Scientist: The target is a DUF2190 domain-containing protein from Loktanella sp. 3ANDIMAR09, possibly just one domain of it, and the binder is a 78-residue minibinder.

Target: MRTLVLTGTATAPVTERQLIGFNDAPAGADTPVKGVADMDASIGGDFPITAIGVVDLVSGGAIAAGAEVSSNAAARPVSGGAAPFGTALTATTGPDQRVRVLIR

Starting design: SFAFEDEEIVEKLLDAAEDTIEGFEGPMKKADKKIKKLAKKGGKKAVKKEQKKLAKFQKKMKKEMDKAMKKAMKEMKE

Predicted starting complex, target first:
């Protein structure tokens, strides 16, 4: 499977599986997403960001399979939005559930 | 839209976008390095400008990927 991994240098504390904006910090609500953090990082630390691929994330709400997803204020995927970063491959019935997402 | 419930199909579609991803990877990594260098100098305005350029460049890459993936999807139906 073809993927793209970029390097972030954290400008805020980063937790693995968080959505990351182009400022290399957890993404805000409906803001552009650079990718997903593949490890925890402290401010100033380098960390891998998956920009293209298939990842497992923690949902921010109910998501239908096939729905486009965007970031919420907690840097988690939610369905809809004006700045989608990927497509859900599985469904969730609410927040705090595992969702598989194609990031592209 | 893409209906991607089959991970094997998603894998084939991403592989079809290989050349597009490869062409954008180098420049995107170079842009990341430029942003890091500017941030060390404390130029917040310059950093923000370069971050916006990278976001726009990544959006262009994803549009080109979508073209390649749609073409591959059409060919699989035949």
């Amino acid at each position: 499977m073809r993927t793209l991994v970029l390097t972030g240098t954290a400008t805020a504390p980063v937790t693995e599986r968080q959505l990351i904006g182009f400022n290399d910090a957890p993404a805000g609500a409906d803001t552009p997403v650079k990718g997903v953090a593949d490890m925890d990082a402290s401010i100033g630390g380098d960390f891998p960001i998956t920009a293209i691929g298939v990842v497992d994330l923690v949902s921010g709400g109910a998501i239908a399979a096939g729905a486009e997803v965007s970031s919420n204020a907690a840097a988690r995927p939610v369905s809809g939005g004006a700045a989608p970063f990927g497509t859900a491959l599985t469904a969730t019935t609410g927040p705090d559930q595992r969702v598989r997402v194609l990031i592209r | 839209s893409f209906a991607f419930e089959d991970e094997e199909i998603v894998e084939k579609l991403l592989d079809a976008a290989e050349d597009t991803i490869e062409g954008f990877e180098g420049p995107m990594k170079k842009a990341d390095k430029k942003i890091k260098k500017l941030a060390k100098k404390g130029g917040k305005k310059a950093v923000k400008k370069e971050q916006k350029k990278l976001a726009k460049f990544q959006k262009k890459m994803k549009k080109e990927m979508d073209k390649a993936m749609k073409k591959a999807m059409k060919e699989m139906k035949e």

How does the binder sit?

Colleague: All structures and binding effects here are computed from predicted complexes, not measured. The binder lays two helices against the target. On the first, L14 touches target M1 and L102, E18 and E25 form salt bridges with target R2, and D32 and K36 pair with target K34 and D46. On the second, Q51, L54, A55 and Q58 gather around target F22, while D66 pairs with target R104.

Scientist: What happens with L14->W and D66->W, one on each helix?

Colleague: That mutant is predicted to be severely damaging. No reliable pose emerges, so the old contacts with target M1, L102 and R104 have no clear successors. Either bulky ring could be responsible.

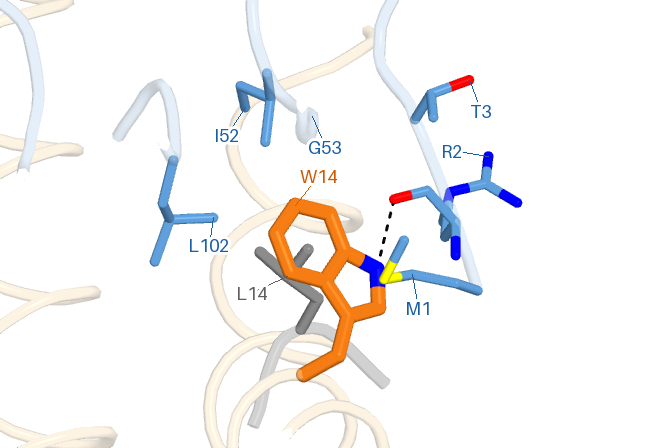
Binder L14->W near target M1, R2, I52 and L102, with the old side chain gray, the new one orange and target residues blue. The close-ups each come from a single predicted structure, whose polar contacts are dashed; only those that persist from model to model count as bonds in the text.

Scientist: And Q51->Y, on the second helix?

Colleague: It is predicted to bind more weakly. Tyrosine still touches target F22 and N23, but loses glutamine's hydrogen bond to the F22 backbone. Binder D32 also ends up near target D24, a like charge.

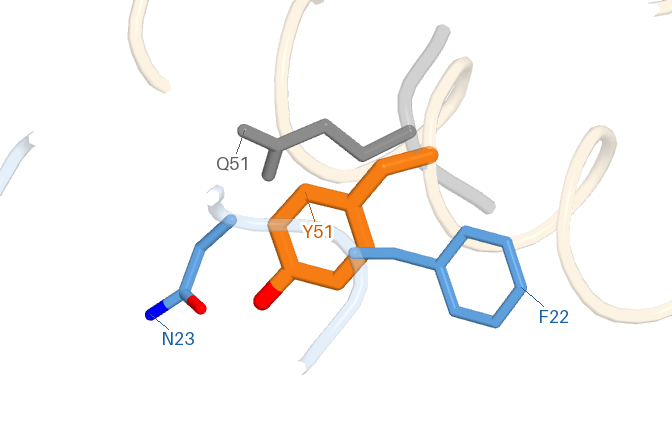
Binder Q51->Y beside target F22 and N23.

Scientist: How about E18->S with E25->H, on the first helix?

Colleague: The pair comes out behind in the prediction. Serine hardly reaches target R2, and histidine keeps only the contact with target L4. Both salt bridges to R2 vanish, a plausible cause, though their shares can't be separated.

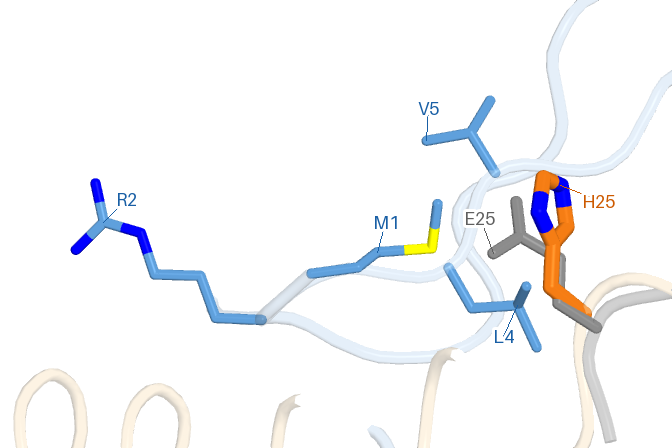
Binder E25->H with target M1, R2, L4 and V5.

Scientist: What does Q51->V do?

Colleague: It is predicted to be damaging. Valine touches target F22 but not N23, and binder D32 again nears target D24. Like tyrosine, it loses the backbone hydrogen bond, suggesting that glutamine's amide offers something packing alone doesn't.

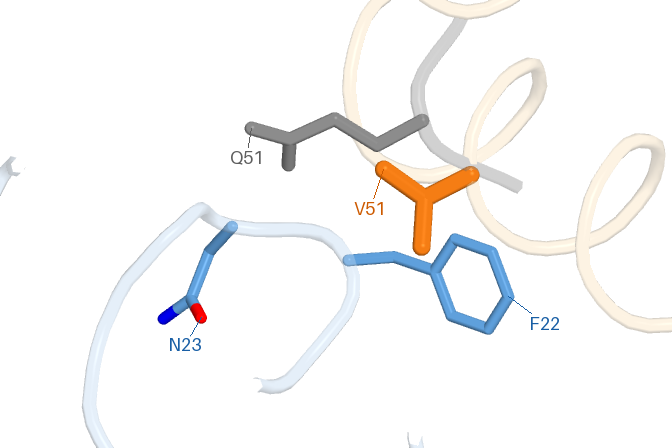
Binder Q51->V next to target F22 and N23.

Scientist: And Q58->N, further along that helix?

Colleague: It is predicted to be tolerated, about level with the starting design, which remains the incumbent. The shorter amide keeps target F22 but loses the hydrogen bond to the target K34 backbone, so that bond seems dispensable.

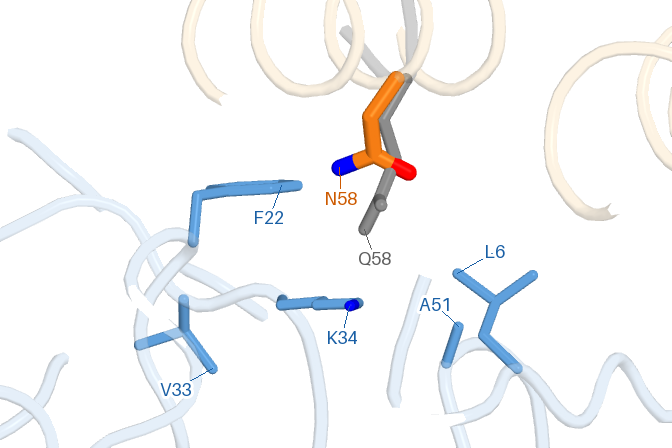
Binder Q58->N among target L6, F22, V33, K34 and A51.

Scientist: What about reversing a charge with E25->K?

Colleague: This mutant is predicted to bind more weakly. Lysine keeps target L4 and hydrogen-bonds to the target T3 backbone, but gives up the salt bridge with R2. Binder E11 and D15 pair with that arginine instead, apparently without making up the loss.

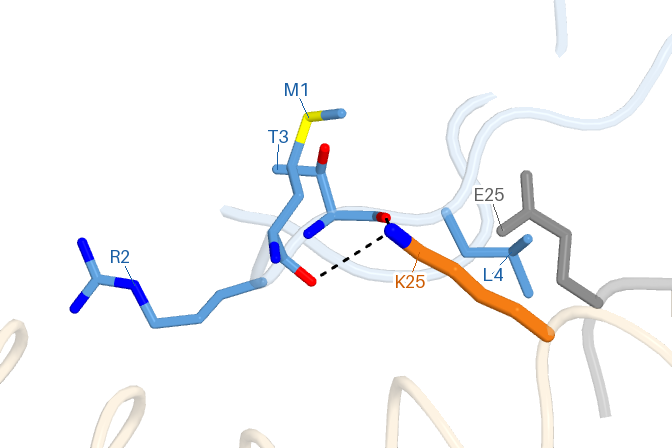
Binder E25->K alongside target M1, R2, T3 and L4.

Scientist: Suppose we combine E11->Q on the first helix with L54->I on the second?

Colleague: They come out far behind in the prediction. The residues still touch target M1 and F22, respectively, but the pose shifts, and binder V10 and M28 lose target L102 and L6. The contacts don't reveal which replacement causes that.

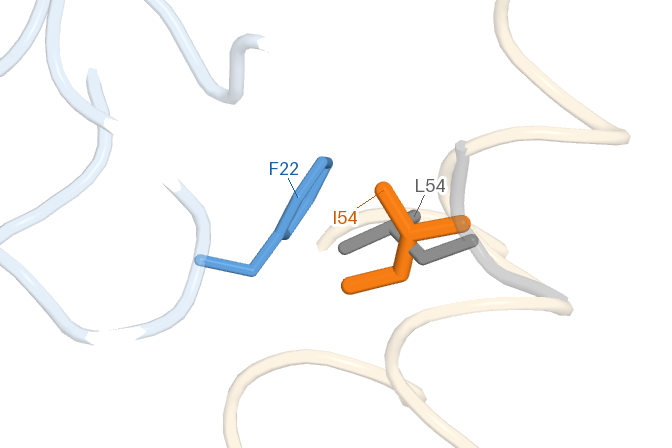
Binder L54->I at target F22, with the old binder laid onto the new pose.

Scientist: And L14->W alone?

Colleague: It is predicted to bind much more weakly. Tryptophan keeps target M1 and L102, adds I52 and G53, and hydrogen-bonds to the R2 backbone. But binder E7 loses its salt bridge with target R100, while V10 and E11 lose L102 and M1. The large ring probably gains its contacts at its neighbours' expense.

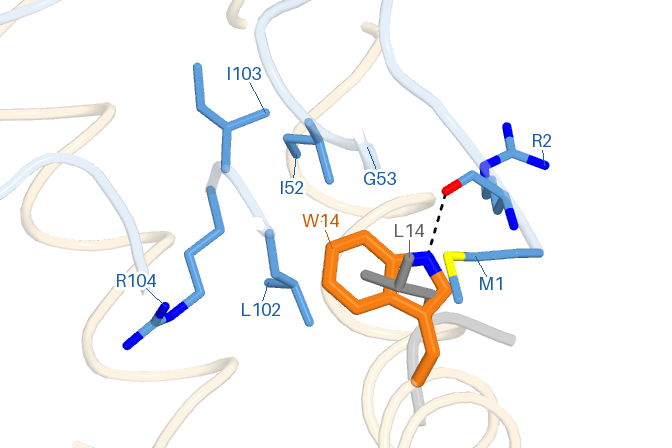
Binder L14->W amid target M1, R2, I52, G53 and L102.

Scientist: How does E18->D fare?

Colleague: It is predicted to be tolerated, with no real change, so the incumbent stays. Aspartate no longer lies against target R2 but keeps the salt bridge. Charge seems to matter more than length here.

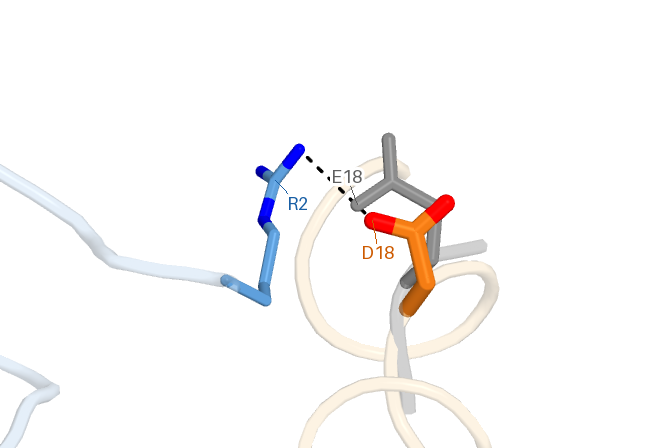
Binder E18->D with target R2.

Scientist: What about K36->N on the first helix and A55->F on the second?

Colleague: Together they are predicted to be advantageous, and this mutant becomes the incumbent. Asparagine trades the salt bridge with target D46 for hydrogen bonds to the backbone of target T7 and T9, and to the T9 side chain. Phenylalanine keeps target F22 and extends to P32. An amide suits exposed strand backbone, and an aromatic ring suits those nonpolar rings, but neither replacement can take the credit alone.

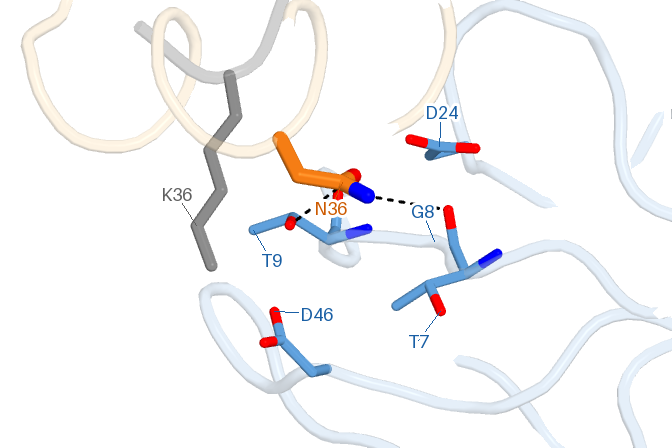
Binder K36->N near target T7, G8, T9, D24 and D46.

Scientist: From there, what does L54->K do?

Colleague: It is predicted to be highly damaging. In the incumbent, leucine nestles against target L6, F22 and K34; with lysine, no dependable pose is found. A positive charge probably fits poorly in a greasy spot beside another lysine.

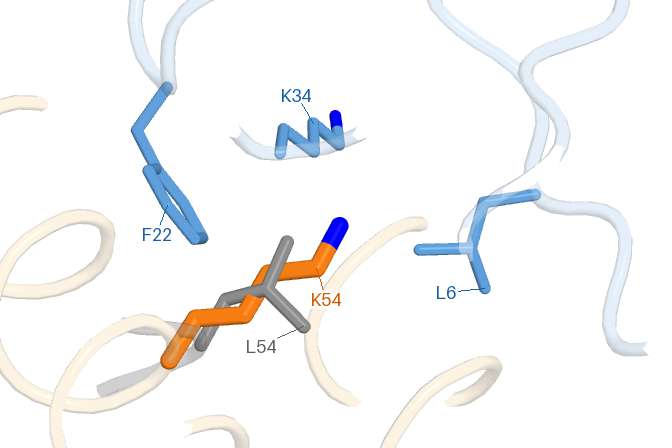
Binder L54->K with target L6, F22 and K34.

Scientist: And M28->Q with N36->Q, both on the first helix?

Colleague: This mutant falls far behind in the prediction, also without a trustworthy pose. Methionine covered target L4, and asparagine bonded to target T7 and T9. Added polarity at the first site or added length at the second could be the trouble.

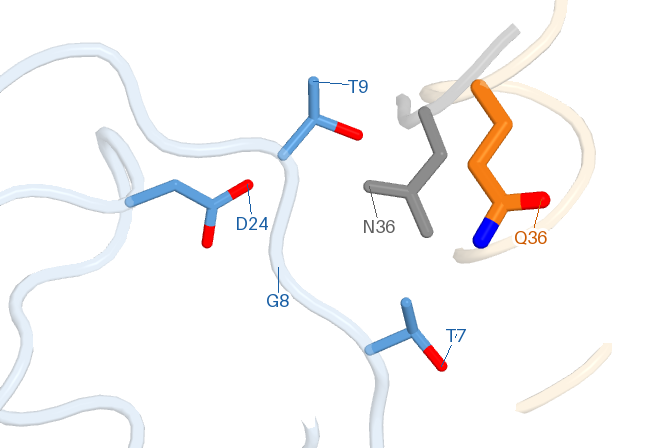
Binder N36->Q near target T7, G8, T9 and D24, with the mutant laid onto the earlier design's pose.

Scientist: What about I21->K with N36->A, on the same helix?

Colleague: That pair is predicted to bind far more weakly. Lysine keeps target I52 but loses isoleucine's contact with R2, whose charge may repel it. Alanine makes no lasting contact, giving up the bonds to target T7 and T9. Either loss could matter.

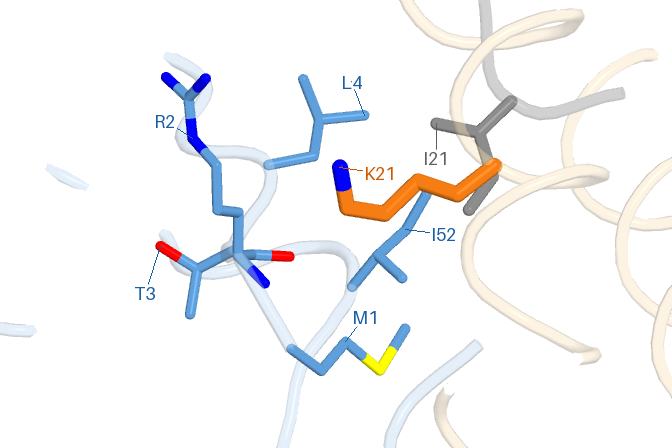
Binder I21->K among target M1, R2, T3, L4 and I52.

Scientist: And K40->L on the first helix, with L54->S on the second?

Colleague: The combination is predicted to be very damaging. In the incumbent, K40 touches target T9 and forms a salt bridge with D46; leucine does neither. Serine keeps target F22 but loses L6 and K34. A charge pair and nonpolar coverage go together, so the blame can't be divided.

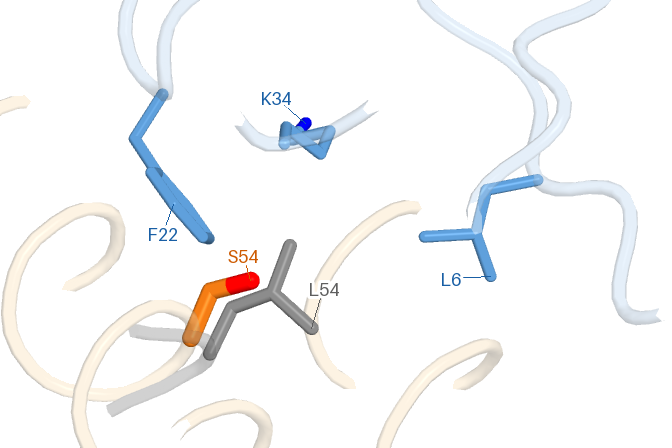
Binder L54->S beside target L6, F22 and K34.

Scientist: How does Q58->K do?

Colleague: It is predicted to bind more tightly, and becomes the incumbent. Glutamine touched target F22 and bonded to the K34 backbone. Lysine lies along target F22, K34 and A51, and hydrogen-bonds to the backbone of A51 and R104. Since asparagine made little difference here, the gain plausibly comes from lysine's reach and its amino group, which suits backbone oxygens.

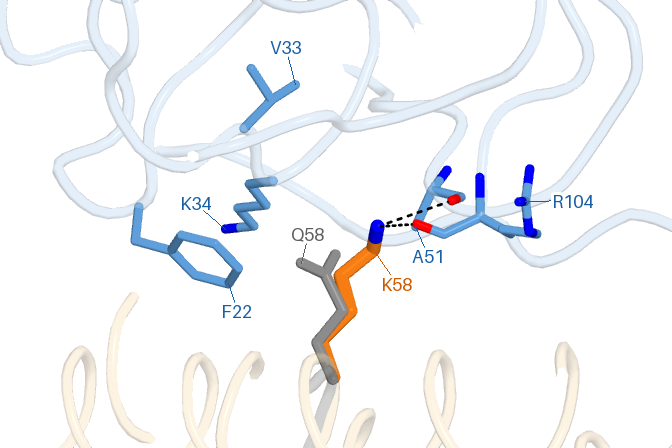
Binder Q58->K among target F22, V33, K34, A51 and R104.

Scientist: And A39->K on the first helix, with K62->S on the second?

Colleague: They come out far behind in the prediction. Lysine keeps alanine's contact with target T9, adding a backbone hydrogen bond there and a salt bridge with target D24. Serine replaces a like-charge approach to target R104 with a bond to its backbone. Binder N36 stops resting on target T7, but these mostly favorable-looking changes don't explain so large a drop.

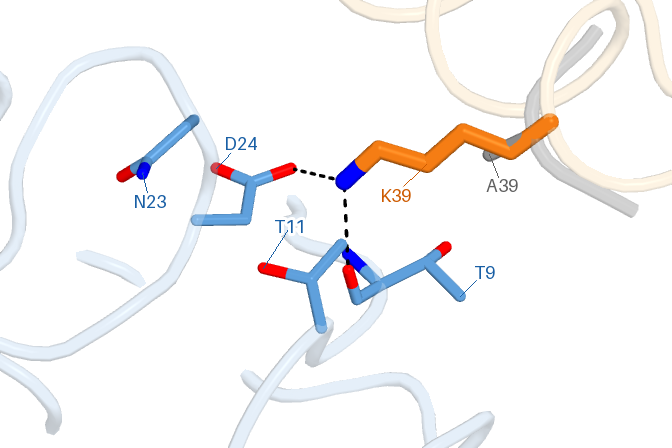
Binder A39->K near target T9, T11, N23 and D24.

Scientist: Which design is best overall?

Colleague: The incumbent carrying K36->N, A55->F and Q58->K. It comes out far ahead of the starting design in the prediction, with a confidently modelled interface.

Final design: SFAFEDEEIVEKLLDAAEDTIEGFEGPMKKADKKINKLAKKGGKKAVKKEQKKLFKFKKKMKKEMDKAMKKAMKEMKE

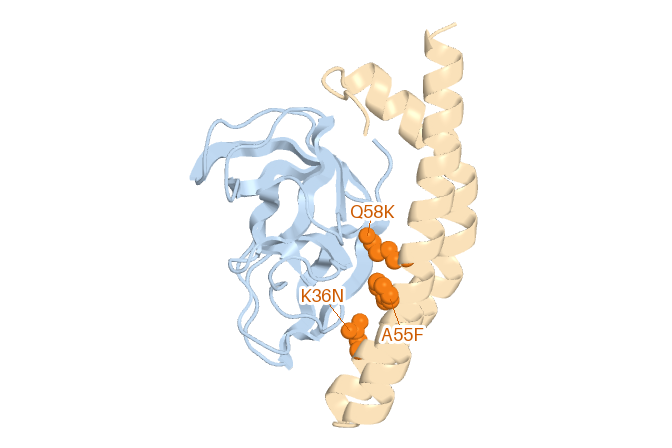
The whole final complex, with the target pale blue, the binder pale orange and the side chains that differ from the start as orange spheres.

Scientist: So what does this target want from a binder?

Colleague: The predictions favor nonpolar coverage by side chains that fit: leucine at binder position 14 against target M1 and L102, and leucine at 54 against target L6 and F22. Binder I21, M28 and F55 extend that coverage to target I52, L4 and P32, though they were only changed in pairs.

They also favor acids facing target R2, with glutamate at binder position 25 and either acid at 18. Target backbone is served by glutamine at 51, lysine at 58 and, on paired evidence, asparagine at 36. The best design also has salt bridges from binder D32, K40 and D66 to target K34, D46 and R104.

They disfavor tryptophan at 14, lysine at 25 or 54, and tyrosine or valine at 51. Extra contacts are no guarantee of a better prediction, especially when neighbouring residues lose theirs.